# A minibinder against glutathione-dependent formaldehyde-activating GFA

The starting design was a helical minibinder of 90 residues that rested its third and fourth helices against glutathione-dependent formaldehyde-activating GFA from Pseudomonadota. All structures and binding changes described here were computational predictions, not experimental observations.

Target sequence: MPKITGRCLCGAVHYESDAEPVMVAACHCTTCQKNTGSAFSLNVVMPTGSVTIHGDSLKTYAEQADDAAEPFYRSFCTQCGSPITGQGAAYPGIMFIKAGTLDDPSWVKPDMHLWCSEKQPWLQIVDTGKQCQAGPE

Starting binder sequence: GLSPREQLDRLAREVREALERITDDQEDVDRVVDAVRGVRPEEEIIRLLTRFGNKYGPDARFAAFFYIVRVTRFYEEHILPDPAMRKALQ

The predicted pose of the binder on its target:
């Protein structure tokens, strides 16, 4: 598995990892749509602590949903706005890299589609990834 | 509820059952299960599950993800805050 590298739009934030990805997940929920400005987020799931992130403009937003017991942390570049990572307290062993920030995303293929109940109606999923109506399971 | 010993035993059994639905290769299954049962370093168990998932494809990667979450919750709750607990369970 080649080394994983990526960066924000302006390059001020960049990251690297020698770890193998756990899996790839697309999330169709409306929160991910707002976070990315896209129809869904595409996430490379990595072990917590396996990704080294550089750059002074990295900032974290702590999202607290109305009925969630635990926050979700979303990092982004303050210079260009690119979303970079996510990590939920409900998933302590893993973190998410936004696949659009990868230097080489050509290997990325969804293993799973989360929150298909909120998927944009025009979007057709043609890959073999598991389709979940809500969270995993 | 369940004691930490009972939780660990249940987790190891569930991991074995899930991985055995994916492959008959007992060496591959035992490698993961033995690490969970032996309370190996968290990073090692994550690596073993990830390798299993990448070897056996999408269903295996889903199982790897699910059990990484379960293992890390167990470690966060029982192992990381209490070094004596790790020794007691090994």
């Amino acid at each position: 598995m080649p080394k994983i590298t990526g960066r924000c739009l302006c390059g001020a934030v960049h990251y690297e990892s020698d770890a193998e990805p756990v899996m790839v997940a697309a999330c169709h929920c409306t929160t991910c749509q707002k976070n990315t400005g896209s129809a869904f987020s595409l996430n490379v799931v990595m072990p917590t602590g396996s990704v080294t992130i550089h750059g002074d403009s990295l900032k974290t937003y702590a999202e607290q949903a109305d009925d969630a017991a635990e926050p979700f942390y979303r990092s982004f570049c303050t210079q260009c706005g690119s979303p970079i990572t996510g990590q939920g307290a409900a998933y302590p062993g893993i973190m998410f890299i936004k696949a659009g920030t990868l230097d080489d995303p050509s290997w990325v293929k969804p293993d799973m589609h989360l929150w298909c109940s909120e998927k944009q109606p025009w979007l057709q999923i043609v890959d073999t990834g598991k389709q979940c109506q809500a969270g995993p399971e | 509820g369940l004691s930490p010993r009972e939780q660990l035993d249940r987790l190891a059994r569930e991991v074995r059952e899930a991985l055995e639905r994916i492959t008959d290769d007992q060496e591959d299954v035992d490698r993961v299960v033995d690490a969970v049962r032996g309370v190996r370093p968290e990073e090692e168990i994550i690596r073993l599950l990830t390798r299993f998932g990448n070897k056996y494809g999408p269903d295996a990667r889903f199982a790897a993800f699910f059990y990484i979450v379960r293992v890390t919750r167990f470690y966060e709750e029982h192992i990381l805050p209490d070094p004596a607990m790790r020794k007691a369970l090994q």

Helix 3 met target Glu20, Pro21, Val22 and Pro47. Helix 4 lay across nonpolar strand residues, including target Met23, Val45 and Ile94, reaching Asp111 on one side and the loop around Pro92 on the other. Each trial made replacements in the best binder so far, called the parent.

## Target loops around Pro92 and Glu20

Trial 1 put arginine in place of Val69, a helix 4 residue that only grazed target Ala90 and Tyr91. Predicted affinity increased greatly, and the variant became the parent. Arg69 lay against target Tyr91, Pro92 and Ile94, and binder Phe65 also gained contact with Tyr91. The long, flexible side chain probably covered surface beyond valine's reach.

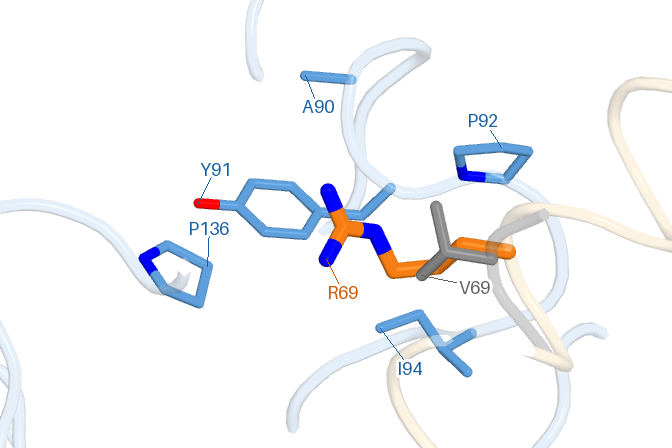
Arginine (orange) in place of Val69 (gray), with target residues including Tyr91, Pro92 and Ile94 in blue. Dashes in these pictures mark polar contacts in a single prediction; the text follows the consensus of the predictions, so the two can differ.

Trial 2 tested glutamine in place of Asn54, which hydrogen-bonded from helix 3 to target Glu20 and the backbone of Pro21. This was computed to be strongly unfavorable. Gln54 kept the backbone bond but merely rested against Glu20, suggesting that the extra methylene put the amide out of register.

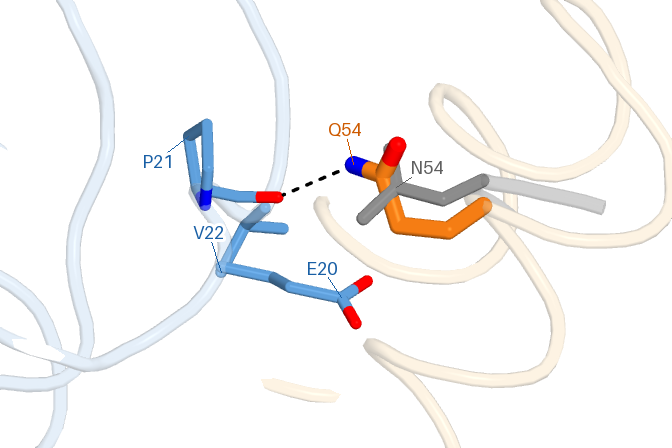
Glutamine in place of Asn54, beside target Glu20, Pro21 and Val22.

Trial 3 combined histidine in place of Arg69 with tyrosine in place of Thr72. The arginine had touched target Tyr91, Pro92 and Ile94, and the threonine Pro92 and Gly93. Predicted affinity decreased sharply, and the binder could not be placed reliably. The rings may have crowded the loop, but this trial could not separate their effects.

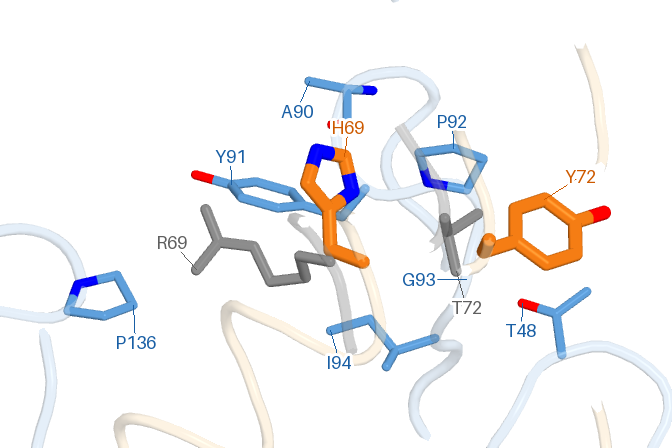
Histidine in place of Arg69 and tyrosine in place of Thr72, near target Tyr91, Pro92 and Gly93.

## The nonpolar strand surface and its border

In trial 4, valine stood in place of Ile46, the helix 3 residue resting on target Pro47. A large decrease in predicted affinity followed, with no dependable bound structure. Valine is just one carbon smaller, so the contact with the proline ring may have needed isoleucine's full reach.

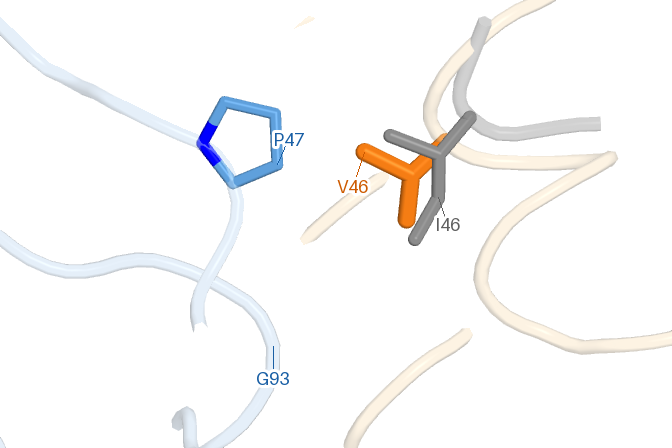
Valine in place of Ile46, near target Pro47 and Gly93.

Trial 5 introduced methionine in place of Phe65, which nestled among target Met23, Val45, Tyr91, Ile94, Met112 and Pro136. The replacement was computed to be highly unfavorable, leaving the binding geometry uncertain. Methionine is also nonpolar, so the ring's broad, rigid shape probably mattered.

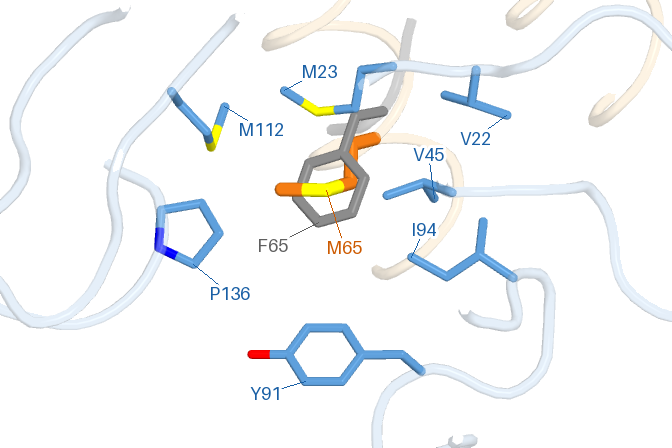
Methionine in place of Phe65, among target Met23, Val45, Ile94 and Pro136.

Trial 6 examined histidine in place of Arg69 alone, at the contact with target Tyr91, Pro92 and Ile94. Predicted affinity decreased steeply, and no trustworthy complex emerged. Histidine thus sufficed for a loss like that in trial 3, leaving tyrosine's effect unknown. Its stiff ring may have followed the loop less readily than a flexible chain.

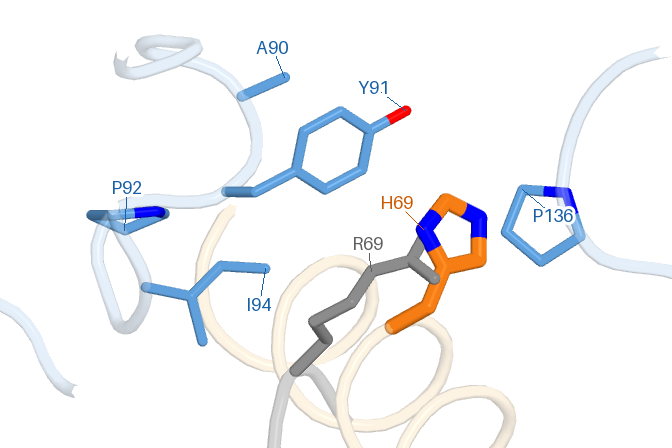
Histidine in place of Arg69, beside target Tyr91, Pro92 and Ile94.

Trial 7 put phenylalanine in place of Ile68, which sat on helix 4 against target Val22 and Gly93. This was computed to be very unfavorable. The binder's position became uncertain, but a plausible reading was that the space suited a branched aliphatic group and lacked room for a ring.

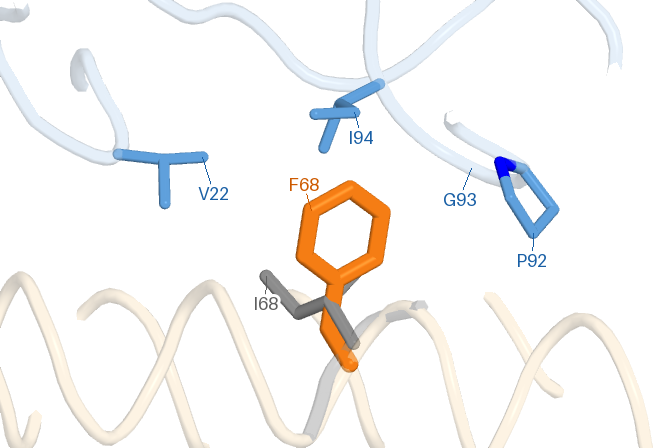
Phenylalanine in place of Ile68, overlaid on the parent's pose near target Val22 and Gly93.

## Helix 3 beside target Glu20

Trial 8 tried phenylalanine in place of Arg51, which only brushed target Glu20. Predicted affinity decreased. Phe51 made no persistent contact with the target, so contacts explained little, although a loose attraction between arginine and the acidic Glu20 may have been lost.

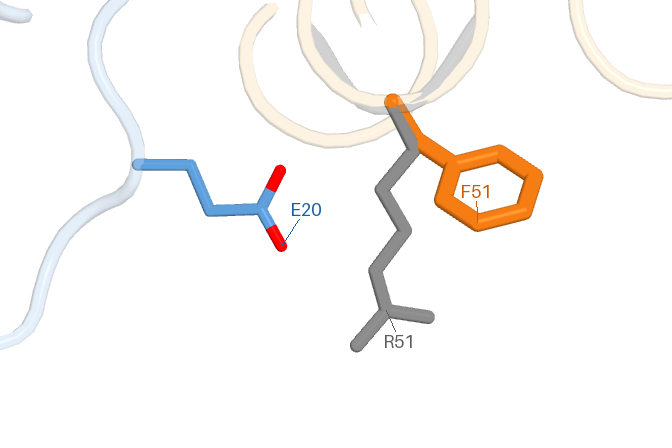
Phenylalanine in place of Arg51, near target Glu20.

Trial 9 set aspartate in place of Thr50, which leaned on target Glu20 and Val22. The decrease in predicted affinity was large, and the complex could not be modelled with confidence. Aspartate probably repelled Glu20 while offering Val22 less nonpolar surface.

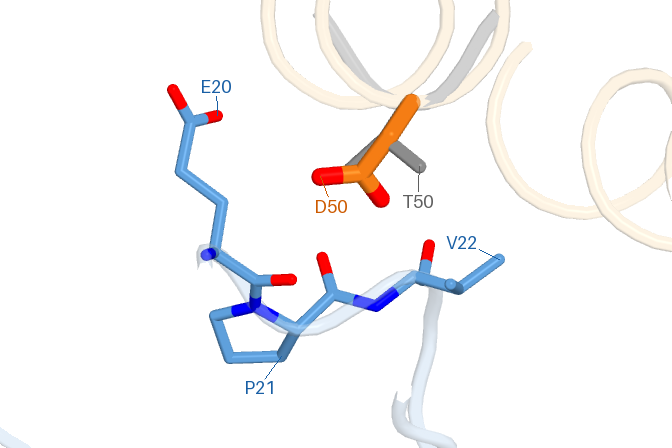
Aspartate in place of Thr50, overlaid on the parent's pose beside target Glu20, Pro21 and Val22.

## Along helix 4 and the loop beyond it

Trial 10 put isoleucine in place of both Phe62, which touched target Met112, and Phe66, which had no regular partner. Predicted affinity increased, and both replacements entered the parent. Ile62 contacted target Asp111, Met112 and Lys130, while Ile66 reached Glu137. Binder Arg70 gained a salt bridge to target Glu137, and binder Arg73 a hydrogen bond to the backbone of target Ala90. Smaller side chains may have let the helix settle more snugly, though neither could be credited alone.

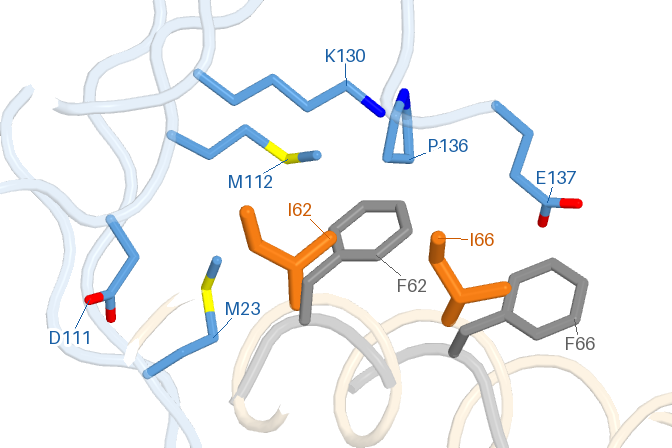
Isoleucines in place of Phe62 and Phe66, near target Asp111, Met112, Lys130 and Glu137.

Trial 11 used lysine in place of Leu80, a loop residue with no lasting target contact. Predicted affinity was essentially unchanged, and the parent was retained. Lysine found no partner either, as expected away from the interface.

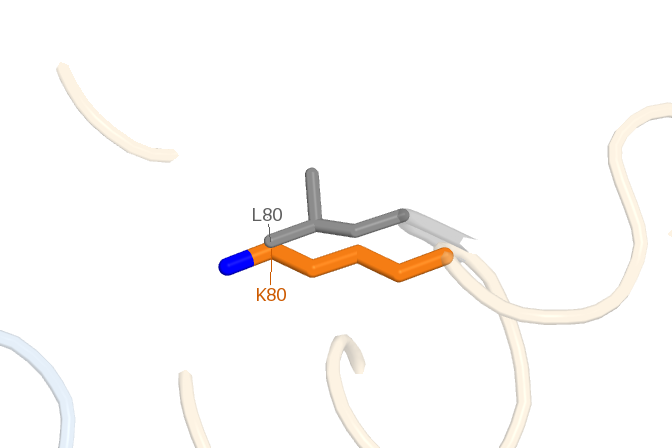
Lysine in place of Leu80, with no target residue near enough to show.

Trial 12 tested leucine in place of Phe65, then surrounded by target Met23, Val45, Ile94, Phe96, Met112 and Pro136. It was computed to be strongly unfavorable and gave no reliable binding arrangement. Together with methionine, leucine suggested that a smaller nonpolar group could not fill this site as the aromatic ring did.

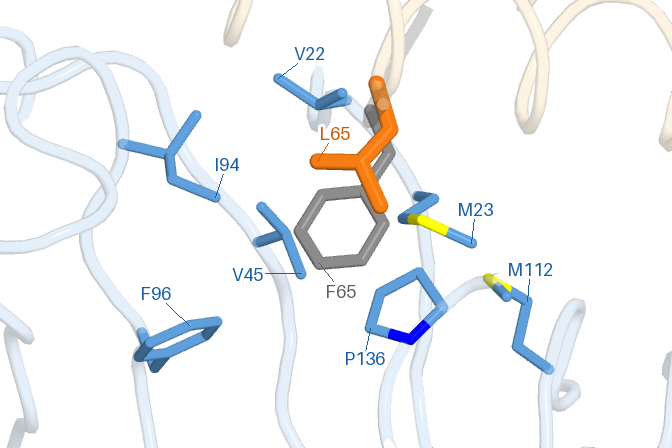
Leucine in place of Phe65, among target Met23, Val45, Ile94 and Phe96.

In trial 13, lysine went in place of Arg70, the salt-bridge partner of target Glu137. The replacement was computed to be about neutral and was not kept. Lys70 held no stable contact, so the bridge probably contributed little, as is common where water competes for charged groups.

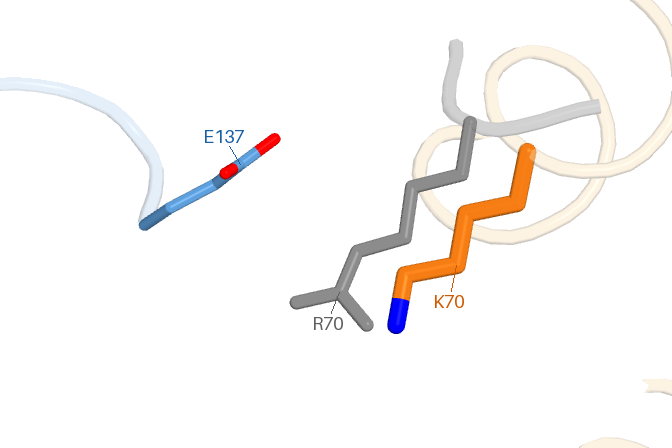
Lysine in place of Arg70, near target Glu137.

Trial 14 put glutamine in place of Arg69, which in this parent touched target Tyr91 and Ile94. The change was computed to be favorable and was carried forward. Gln69 contacted both residues and also target Pro92. Meanwhile, binder Ile66 and Arg70 lost target Glu137, and binder Arg73 lost its bond to target Ala90. A flexible fit along the loop apparently mattered more than a positive charge or those outlying contacts.

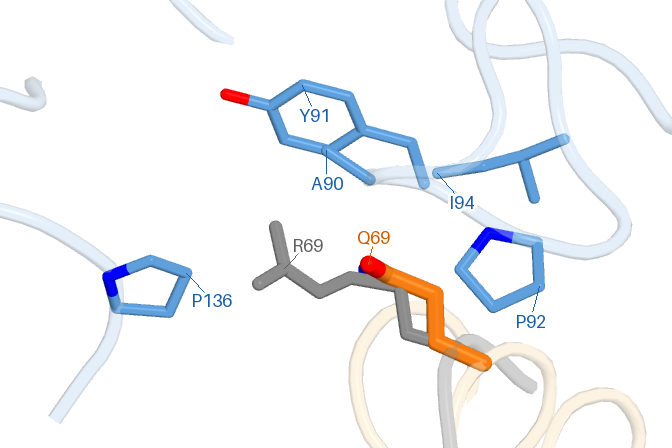
Glutamine in place of Arg69, beside target Tyr91, Pro92 and Ile94.

## The flanks at target Asp111 and Pro92

Trial 15 introduced tryptophan in place of Arg61, which extended from helix 4 over target Met23 and formed a salt bridge with Asp111. Predicted affinity decreased greatly, and no convincing bound orientation remained. Tryptophan could not supply the charge pairing, and its bulk may also have interfered.

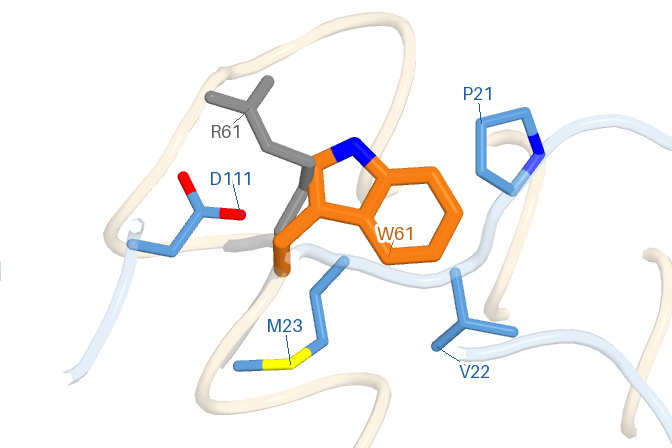
Tryptophan in place of Arg61, overlaid on the parent's pose near target Met23 and Asp111.

Trial 16 paired asparagine in place of Arg51 with lysine in place of Glu76 on helix 4. The old residues had skimmed target Glu20 and Pro92, respectively. Predicted affinity held about level, and the parent stayed. Asn51 still grazed target Glu20 and Lys76 brushed Ala89, while binder Asn54 lost its hydrogen bond to Glu20. Unless the replacements offset each other, neither that bond nor the charge at position 51 was essential, so those losses probably did not fully explain trials 2 and 8.

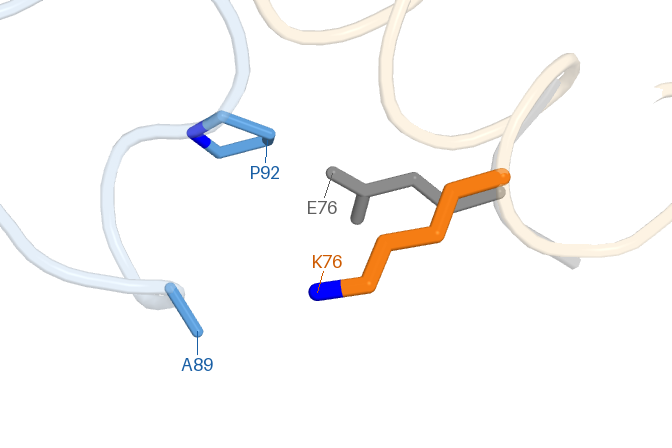
Lysine in place of Glu76, near target Ala89 and Pro92.

Trial 17 combined tyrosine in place of Ile62 with phenylalanine in place of Gln69. The isoleucine had touched target Asp111, Met112 and Lys130, and the glutamine Tyr91, Pro92 and Ile94. The pair was computed to be highly unfavorable. Tyr62 lost target Asp111, and Phe69 kept only Tyr91. Binder Ile46, Phe65 and Ile66 gained target Gly93, Met112 and Pro136, respectively, but binder Ile68 left Gly93, and binder Thr72 and Arg73 left Pro92. Either ring, or both, may have shifted helix 4 away from that loop.

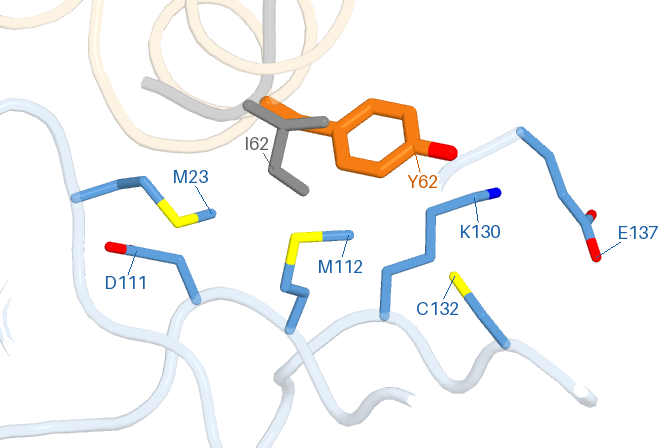
Tyrosine in place of Ile62, near target Asp111, Met112 and Lys130.

Trial 18 put alanine in place of Arg73, a helix 4 residue lying against target Pro92. Predicted affinity scarcely moved, and the replacement was not adopted. Ala73 made only glancing contact with Pro92, suggesting that the long side chain had added little.

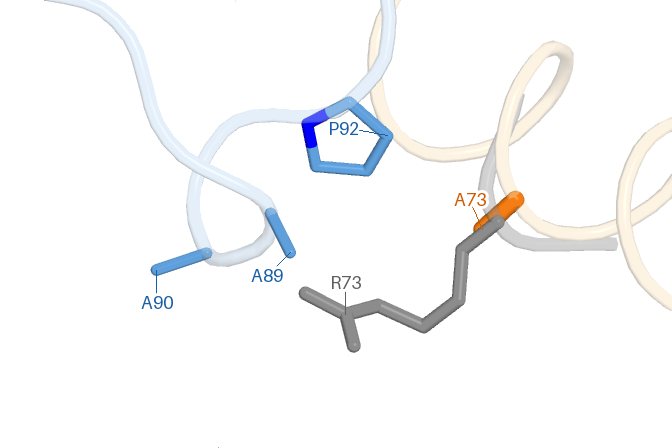
Alanine in place of Arg73, near target Ala89, Ala90 and Pro92.

## The interface as a whole

The best design came from trial 14. It carried isoleucine in place of Phe62 and Phe66 and glutamine in place of Val69. Its predicted affinity was far above that of the starting design, and its interface was modelled with confidence.

Final binder sequence: GLSPREQLDRLAREVREALERITDDQEDVDRVVDAVRGVRPEEEIIRLLTRFGNKYGPDARIAAFIYIQRVTRFYEEHILPDPAMRKALQ

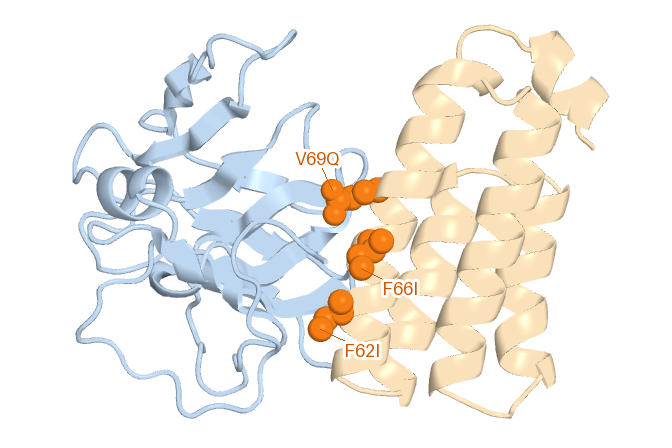
The final complex, with the target in pale blue, the binder in pale orange and the side chains that differ from the start as orange spheres.

The predictions favored an aromatic anchor at binder Phe65, seated among target Met23, Val45, Ile94 and Pro136, with binder Ile46 on target Pro47 and binder Ile68 on target Val22 and Gly93. At binder position 69 they favored a flexible side chain longer than valine, with glutamine the best tested. Isoleucines at binder positions 62 and 66 were preferred as a pair, although only Ile62 remained in contact. Around this core, they favored binder Thr50 and Asn54 beside target Glu20, and binder Arg61 opposite target Asp111.

On the binder, the predictions disfavored smaller side chains at 46 and 65, rings at 61, 68 and 69, phenylalanine at 51, a longer amide at 54 and aspartate at 50. Positions 70, 73 and 80 tolerated the replacements tried, with little effect on predicted affinity.